# Side-chain requirements of a minibinder against XoxI

The target was XoxI from Actinomycetes, possibly a single domain of the protein: MATTTATLDIPASPDSVWQLVGGFDSLPDWLPYIPTSRLGEGGRVRTLTNEDGGVIVERLESFDDKGRSYSYSILQAPFPVTDYLSTLIVHAGPDATTARVEWTGTFTPDGVSDDEAVALFHGIYRDGLAALHATITAGARITAGLSQRTV

The starting design was a helical minibinder of 93 residues: GEEEIREEIEELIEEVRELMEILWEFLENGEDPGEVIEVLAELLEKIKIIIFLLAQLEGEDGEEYQRFRHLYRRLRFLYVMLEEAEEAEEAEQ

Structure prediction before any mutation:
């Protein structure tokens, strides 16, 4: 079993960051490479598409609104791991207008080395947090495609 | 009935489309945050009604329901950020 964690300070309050990232279907709202996310099974399962049309299906395992965290597992994905469990947490930052976001995964490599699986998910988490930072600071992703989506 | 609900949704969507065009213009021109906040507040109220009505017609797994849920989240985030910035400026003055 391998684990990896990425963190990043975000220049927005923990509550405002959680407003954006805390919904289980929220990934398209802050990740440019996940164009769609749909909830099913009463909100417990999200079905994601990536830019190439690949499908990832994930299940919500825990949700703590006061603690600003949730965890999820993979039901279907083209990743070389089993027993995947990931947690996204929004921590208070150094001051009231800053948050520290932490994205952690634990998994069992399947057909790859521990280092290869760690590099894959660390990269995904790091890139995702960088996209969150860009979304919040530039505002571009928040407003991008709004005219296209209101049709 | 369902026909009345659909007609109300279509009317609200057109109103949202018009407000989105105004929002885009304000954001592109760097309009006063108070003006942007007012447009966002109206958008959020209308979209909330759309989401409620869509849940009645197609349920919460419906494609249009989920589309407007995403839109609401983005606009709500922008609204909260601008409100917090406005409150900070008013307290300083």
């Amino acid at each position: 079993m391998a684990t990896t964690t990425a963190t990043l300070d975000i220049p927005a309050s923990p509550d405002s960051v959680w407003q954006l990232v805390g919904g289980f279907d929220s990934l398209p709202d802050w990740l440019p490479y996940i164009p769609t996310s749909r909830l099913g099974e009463g909100g417990r399962v999200r079905t994601l598409t990536n830019e190439d049309g690949g499908v990832i299906v994930e299940r919500l395992e825990s949700f703590d609104d006061k603690g600003r965290s949730y965890s999820y597992s993979i039901l279907q994905a083209p990743f070389p791991v089993t027993d995947y469990l990931s947690t996204l947490i929004v921590h208070a930052g150094p001051d009231a207008t800053t948050a520290r976001v932490e994205w952690t995964g634990t998994f069992t490599p399947d057909g790859v080395s521990d280092d290869e699986a760690v590099a894959l998910f660390h990269g995904i988490y790091r890139d995702g947090l960088a996209a969150l930072h860009a979304t919040i600071t530039a505002g571009a992703r928040i407003t991008a495609g709004l005219s296209q989506r209101t049709v | 009935g369902e026909e009345e609900i659909r007609e109300e949704i279509e009317e609200l969507i057109e109103e949202v489309r018009e407000l989105m065009e105004i929002l885009w213009e304000f954001l592109e021109n760097g309009e006063d945050p108070g003006e942007v906040i007012e447009v966002l507040a109206e958008l959020l109220e209308k979209i909330k009604i759309i989401i409620f009505l869509l849940a009645q017609l197609e349920g919460e797994d419906g494609e249009e329901y989920q589309r407007f849920r995403h839109l609401y989240r983005r606009l709500r985030f922008l609204y909260v950020m601008l409100e917090e910035a406005e409150e900070a400026e008013e307290a300083e003055q």

Every structure and binding outcome below was computed, and none was measured.

The site combined a polar patch around target D25, P28 and D29, a neighboring strand (S37 to L39), and a helical surface bearing L20 and I136. The binder met it with helix 3. Binder R69, R73 and R74 formed salt bridges to the aspartates, H70 hydrogen-bonded to target D29 and S37, and Q66 reached the strand. Binder R76 lay against target Q19, and F77 covered target S16, L20 and I136.

All substitutions were in the binder. Each step was made on, and compared with, the baseline, meaning the best design up to that point.

## Helix 3 and its margins

Step 1 made L82V, at a leucine with no persistent target contact. The variant was far inferior by the score and had no reliable docked position. A shorter, β-branched side chain may have disturbed the helix, but the contacts offered no explanation.

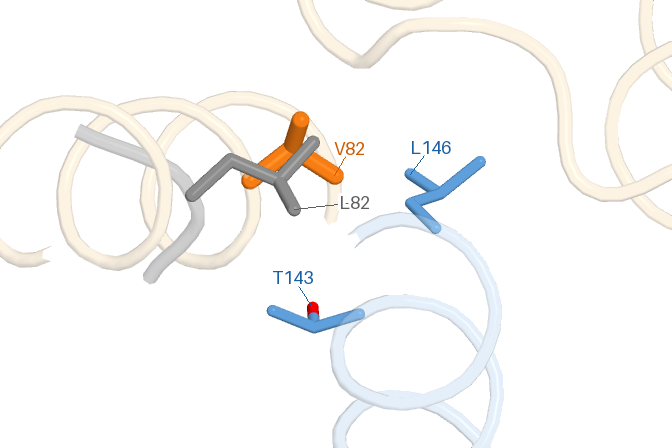
L82V near target T143 and L146, with the old side chain in gray, the new one in orange and target residues in blue. Here and below, any dashes link polar atoms that lie close in one sampled model; the text goes by what most predictions agree on, which may be fewer bonds.

Step 2 combined E63Q and L78F. E63 had only grazed target R38, and L78 target I142 and T143. The pair came out far behind in the prediction, with the complex left uncertain. Either the lost charge or the added bulk could have been responsible.

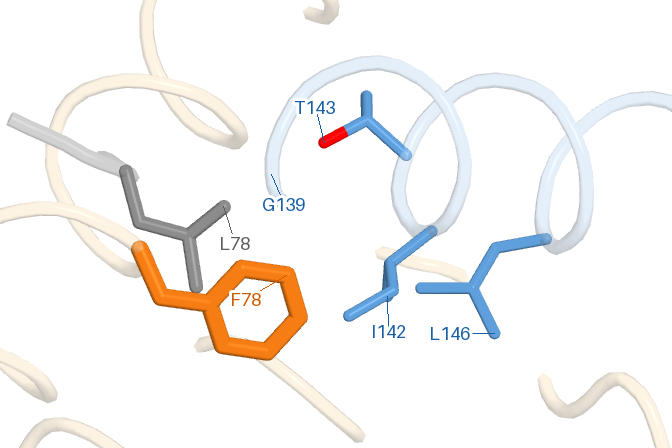
L78F near target G139, I142, T143 and L146.

In step 3, M81L replaced a methionine that brushed target A12 and S16. It was predicted to bind worse. The leucine rested against target G139, so a new contact was not in itself a benefit; perhaps flexible methionine fitted this arrangement more easily.

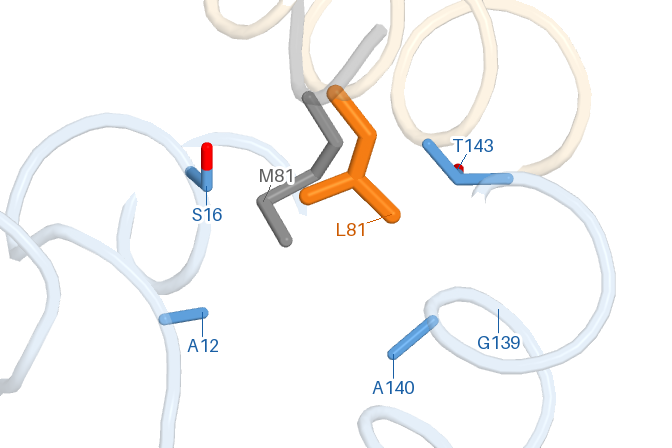
M81L among target A12, S16, G139, A140 and T143.

Step 4 introduced Y72H and E86H, where neither original residue held the target. The design came out ahead in the prediction and became the baseline. Neither histidine made a lasting contact, which suggested an indirect effect, possibly through charge or helix conformation.

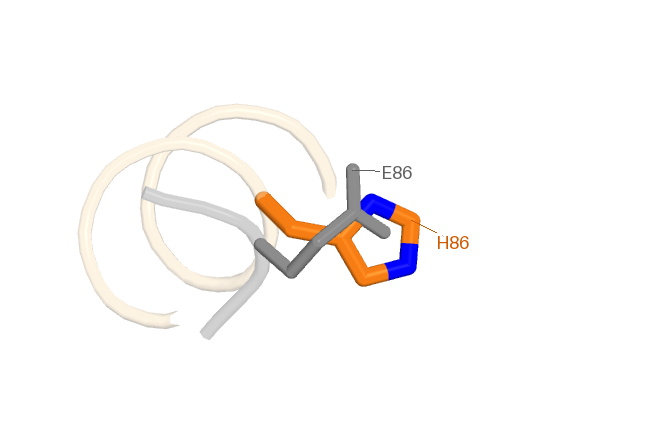
E86H, with no target residue close enough to draw.

## The aspartate patch and its hydrophobic neighbors

Step 5 made W24Y, D61M, R67I and F77L. W24 and R67 had no regular target partners, and the backbone of D61 bonded to target R38. F77 lay on target L20 and I136, with a backbone bond to Q19. The set was computed to be strongly unfavorable, and no dependable binding mode emerged. Reduced hydrophobic cover at position 77 was one plausible cause among several.

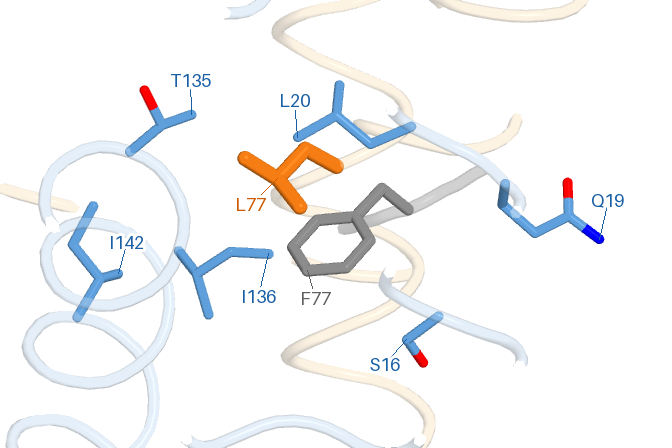
F77L near target S16, Q19, L20 and I136.

Step 6 paired M20F, at a position free of target contacts, with R73F. R73 had formed salt bridges to target D25 and D29 while touching Q19, L20 and S26. Predicted binding was much worse, and the binder could not be placed with confidence. A phenyl ring cannot hydrogen-bond to carboxylates as arginine does, although M20F may also have contributed.

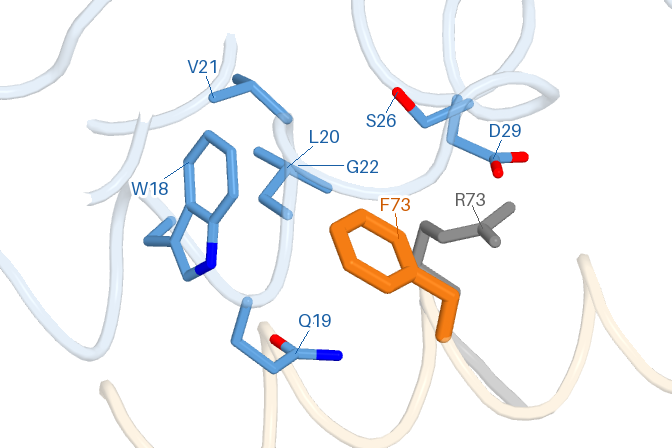
R73F, laid onto the earlier design's pose, near target Q19, L20, S26 and D29.

Step 7 comprised R17D, M20F, H70Y and E84N. R17 and M20 did not engage the target, and E84 skimmed target S13 and S16. H70 nestled against target D25, P28 and D29, bonding to D29 and the S37 backbone. The variant fell far behind in the prediction and lacked a credible pose. Tyrosine may have been too long to reproduce those bonds, but its effect was not isolated.

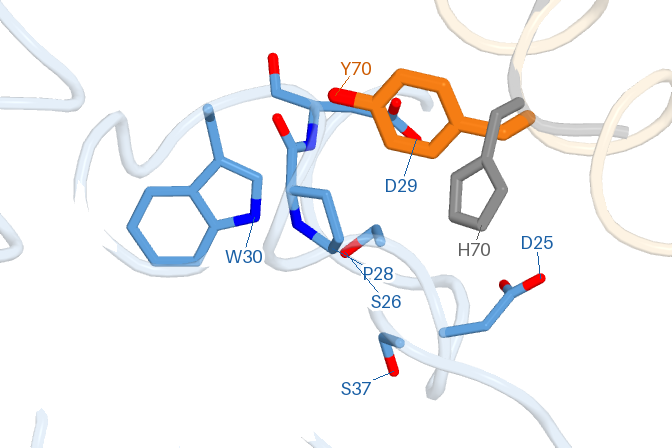
H70Y, laid onto the earlier design's pose, near target D25, P28, D29 and S37.

## The target's C-terminal loop and the polar patch

In step 8, P33K replaced a helix 2 proline that had no stable contact with the target. The result was superior by the score and was carried forward. K33 lay against target L146 and bonded to its backbone, while its own main chain paired with target S147. Binder L27 also reached L146, and binder G30 bonded to S147. Lysine supplies a long, amine-tipped side chain and the backbone NH that proline lacks, which probably helped secure this loop as a second anchor.

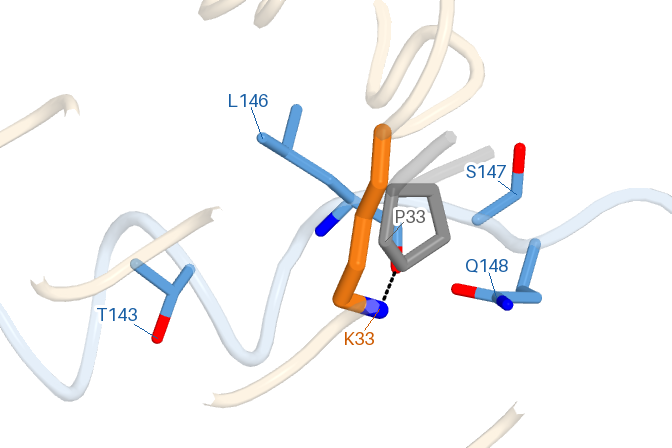
P33K near target T143, L146, S147 and Q148.

Step 9 tested R73Q alone, at the arginine that bridged target D25 and D29 and touched S26. It was predicted to bind far worse, with no convincing complex. Loss of the salt bridges was a likely contributor in this baseline, and glutamine apparently offered no adequate replacement.

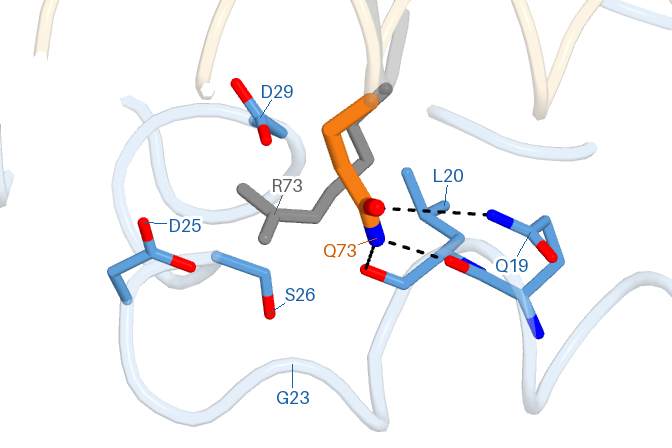
R73Q among target Q19, L20, D25, S26 and D29.

Step 10 joined R74H with E89N. R74 had formed a salt bridge to target D29 and a bond to the P28 backbone, and E89 had leaned on target Q148. The pair was markedly inferior by the score. H74 still hydrogen-bonded to D29, and N89 bonded to Q148, but the salt bridge was gone. Binder Q66 and H70 also lost their bonds to the target strand, suggesting that the shorter, largely neutral histidine unsettled the surrounding network.

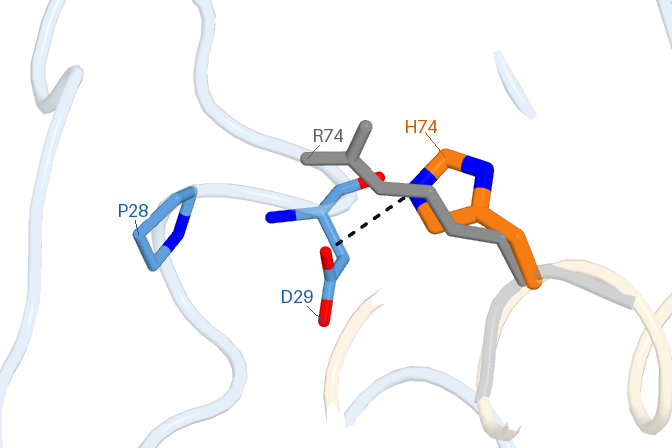
R74H beside target P28 and D29.

Step 11 made Q66S, R73N, M81L and L82V. Q66 had touched target R38 and bonded to the L39 backbone, and R73 had bridged both aspartates. By then M81 lay on target G139 and A140, and L82 on T143 and L146. The combination was computed to be favorable and became the baseline.

S66 bonded to the target S37 backbone and remained against R38, while N73 bonded to D29 and the L20 backbone. L81 kept G139, and V82 kept T143 and L146. Binder L27 gained target I142 as binder L78 lost it, and the salt bridges from binder D32 and E35 to target R149 disappeared. Position 73 therefore did not strictly need a charge. M81L and L82V had each been unfavorable alone, before the loop was engaged, so their effects probably depended on context. No single substitution could be credited.

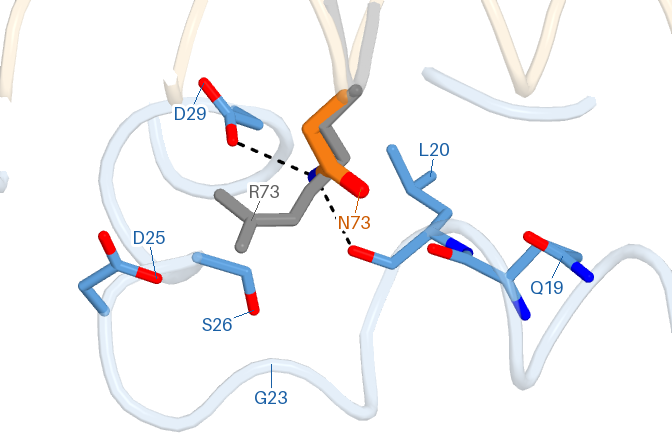
R73N among target Q19, L20, D25, S26 and D29.

## The surface from G139 to L146

Step 12 combined L27I, at a leucine touching target I142 and L146, with A41E, at a position without target partners. The prediction was essentially unchanged, and the baseline was retained. I27 kept only I142, and E41 found no partner. Binder L78 regained I142 while H86 lost a backbone bond to target Q148, so small gains and losses may have canceled.

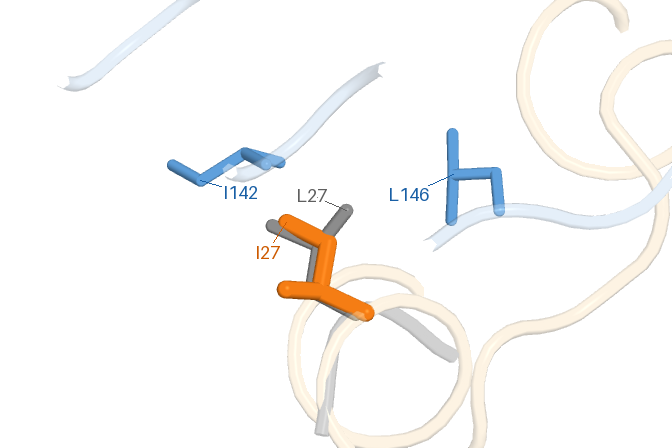
L27I beside target I142 and L146.

Step 13 made L81Y, where leucine sat against target G139. This was computed to be highly unfavorable. The tyrosine reached target A12, A140 and T143, but binder L27 lost L146 and binder H86 lost Q148. The large ring seemed to wedge the binder away from the loop.

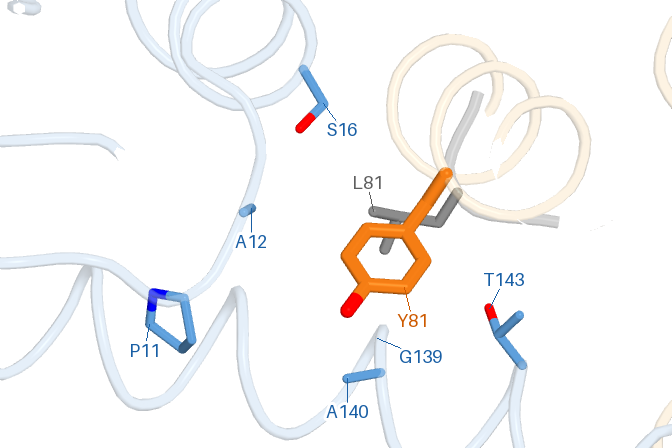
L81Y among target A12, S16, G139, A140 and T143.

Step 14 introduced N73H, R76L, V82N and E89D. N73 had bonded to target L20 and D29, and R76 to Q19; V82 had covered T143 and L146, and E89 had touched Q148. The design was predicted to bind much worse and adopted a different pose. H73 still bonded to L20 and D29, but L76 touched Q19 without bonding, and N82 and D89 lost hold of the target. A polar residue at 82 plausibly suited L146 poorly, though the shifted pose obscured individual effects.

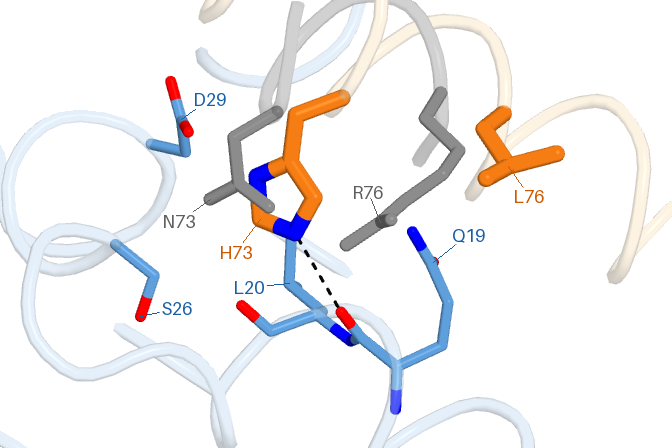
N73H and R76L near target Q19, L20, S26 and D29.

## Helix 2 and the two faces of the interface

In step 15, K33V replaced the lysine that engaged target L146 and S147. The variant came out far behind in the prediction, without a trustworthy pose. Valine retains a backbone NH, so that group was evidently insufficient; the reach and amine of lysine probably mattered too.

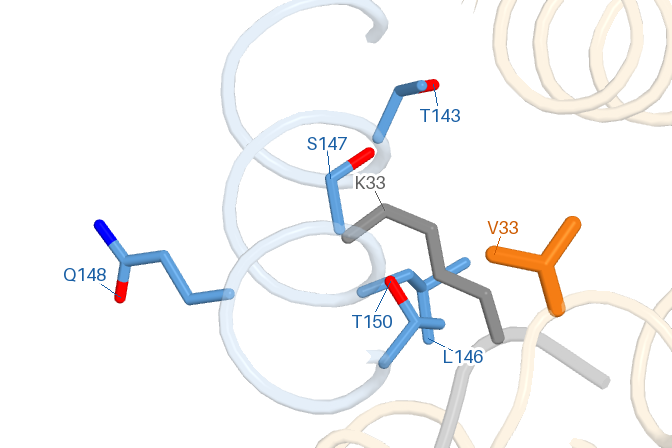
K33V near target T143, L146, S147 and Q148.

Step 16 made K33N, H70F, V80L and Q93T. K33 had held the target loop, H70 had bonded to target D29 and S37, V80 had rested on S16 and Q19, and Q93 had grazed Q148 and T150. The set was far inferior by the score, and its placement was unresolved. Shortening residue 33 and removing the ring nitrogens at 70 could have weakened both anchors together.

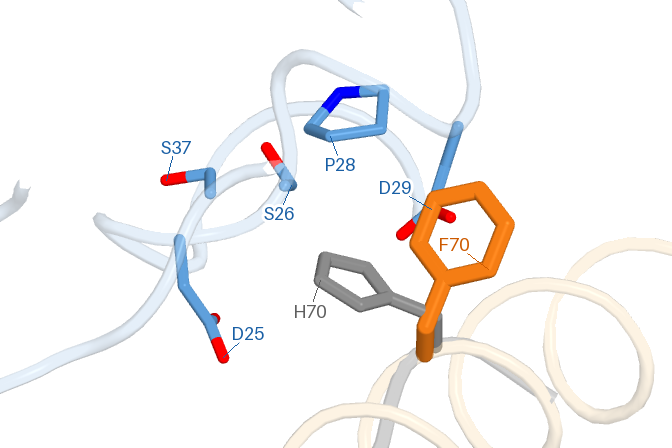
H70F, laid onto the earlier design's pose, near target D25, P28, D29 and S37.

Step 17 made I47L, at a helix 2 residue that did not engage the target. It came out about level in the prediction and was not adopted. L47 likewise made no lasting contact, as might be expected of a conservative exchange, although binder E35 recovered its salt bridge to target R149.

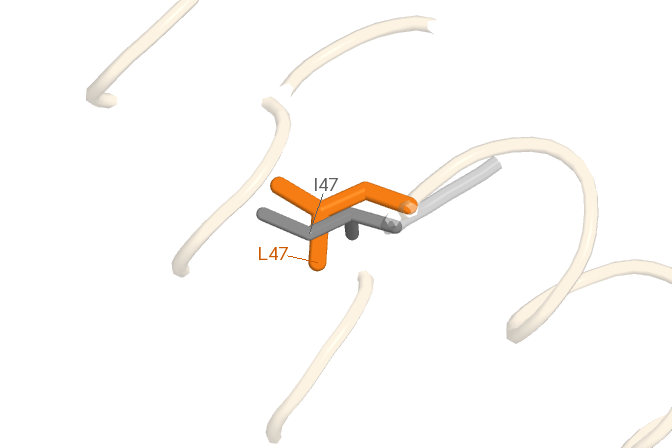
I47L, with no target residue near enough to draw.

Step 18 combined G30Q, H70L, F77V and H86R. G30 had bonded through its backbone to target S147, H70 to D29 and S37, and H86 through its backbone to Q148; F77 had covered S16, L20 and I136. The outcome was computed to be very unfavorable, with no reliable complex. Polar bonding, hydrophobic cover and loop geometry may all have suffered, and their shares could not be separated.

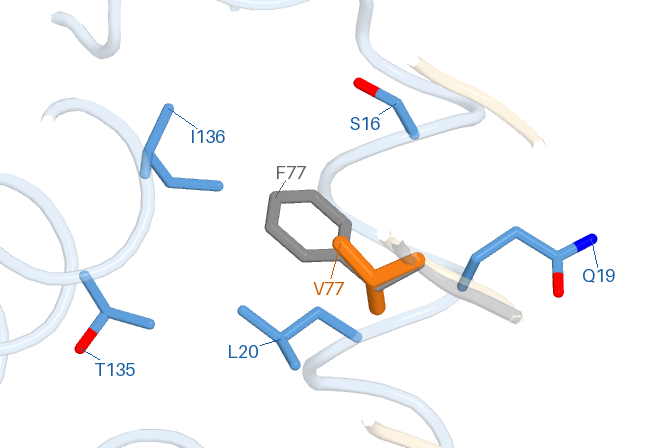
F77V, laid onto the earlier design's pose, near target S16, Q19, L20 and I136.

## The interface as a whole

The best design came from step 11 and carried P33K, Q66S, Y72H, R73N, M81L, L82V and E86H. It was far superior to the start by the score, and its interface was predicted with confidence.

Its sequence was: GEEEIREEIEELIEEVRELMEILWEFLENGEDKGEVIEVLAELLEKIKIIIFLLAQLEGEDGEEYSRFRHLHNRLRFLYVLVEEAHEAEEAEQ

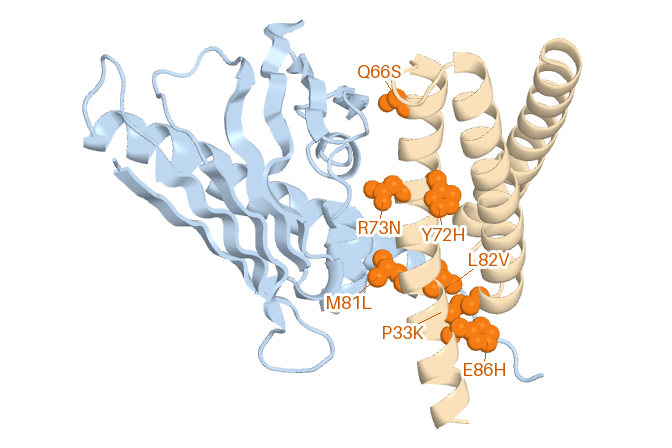
The final complex, with the target in pale blue, the binder in pale orange and side chains that differ from the start as orange spheres.

The predictions favored a binder with two anchors. In the first, helix 3 presented polar groups to target D25, D29 and the adjacent strand: arginines at 69 and 74, histidine at 70, and a hydrogen-bonding residue at 66. Asparagine served at 73 in the best combination, as arginine had earlier. Alongside, binder F77 covered target L20 and I136, and binder R76 bonded to Q19. Replacements at 70, 74, 76 and 77 appeared only in unfavorable combinations, so the case for each original residue remained indirect.

In the second anchor, the backbone of binder residues 30 to 33 bonded to target S147, with lysine clearly favored at 33. Aliphatic binder residues at 27, 36 and 82 surrounded target L146, and a moderately sized one at 81 faced G139. The predictions argued against tyrosine at 81, valine at 33 and glutamine at 73 and, less directly, against nonpolar side chains in the aspartate patch or a smaller residue at 77.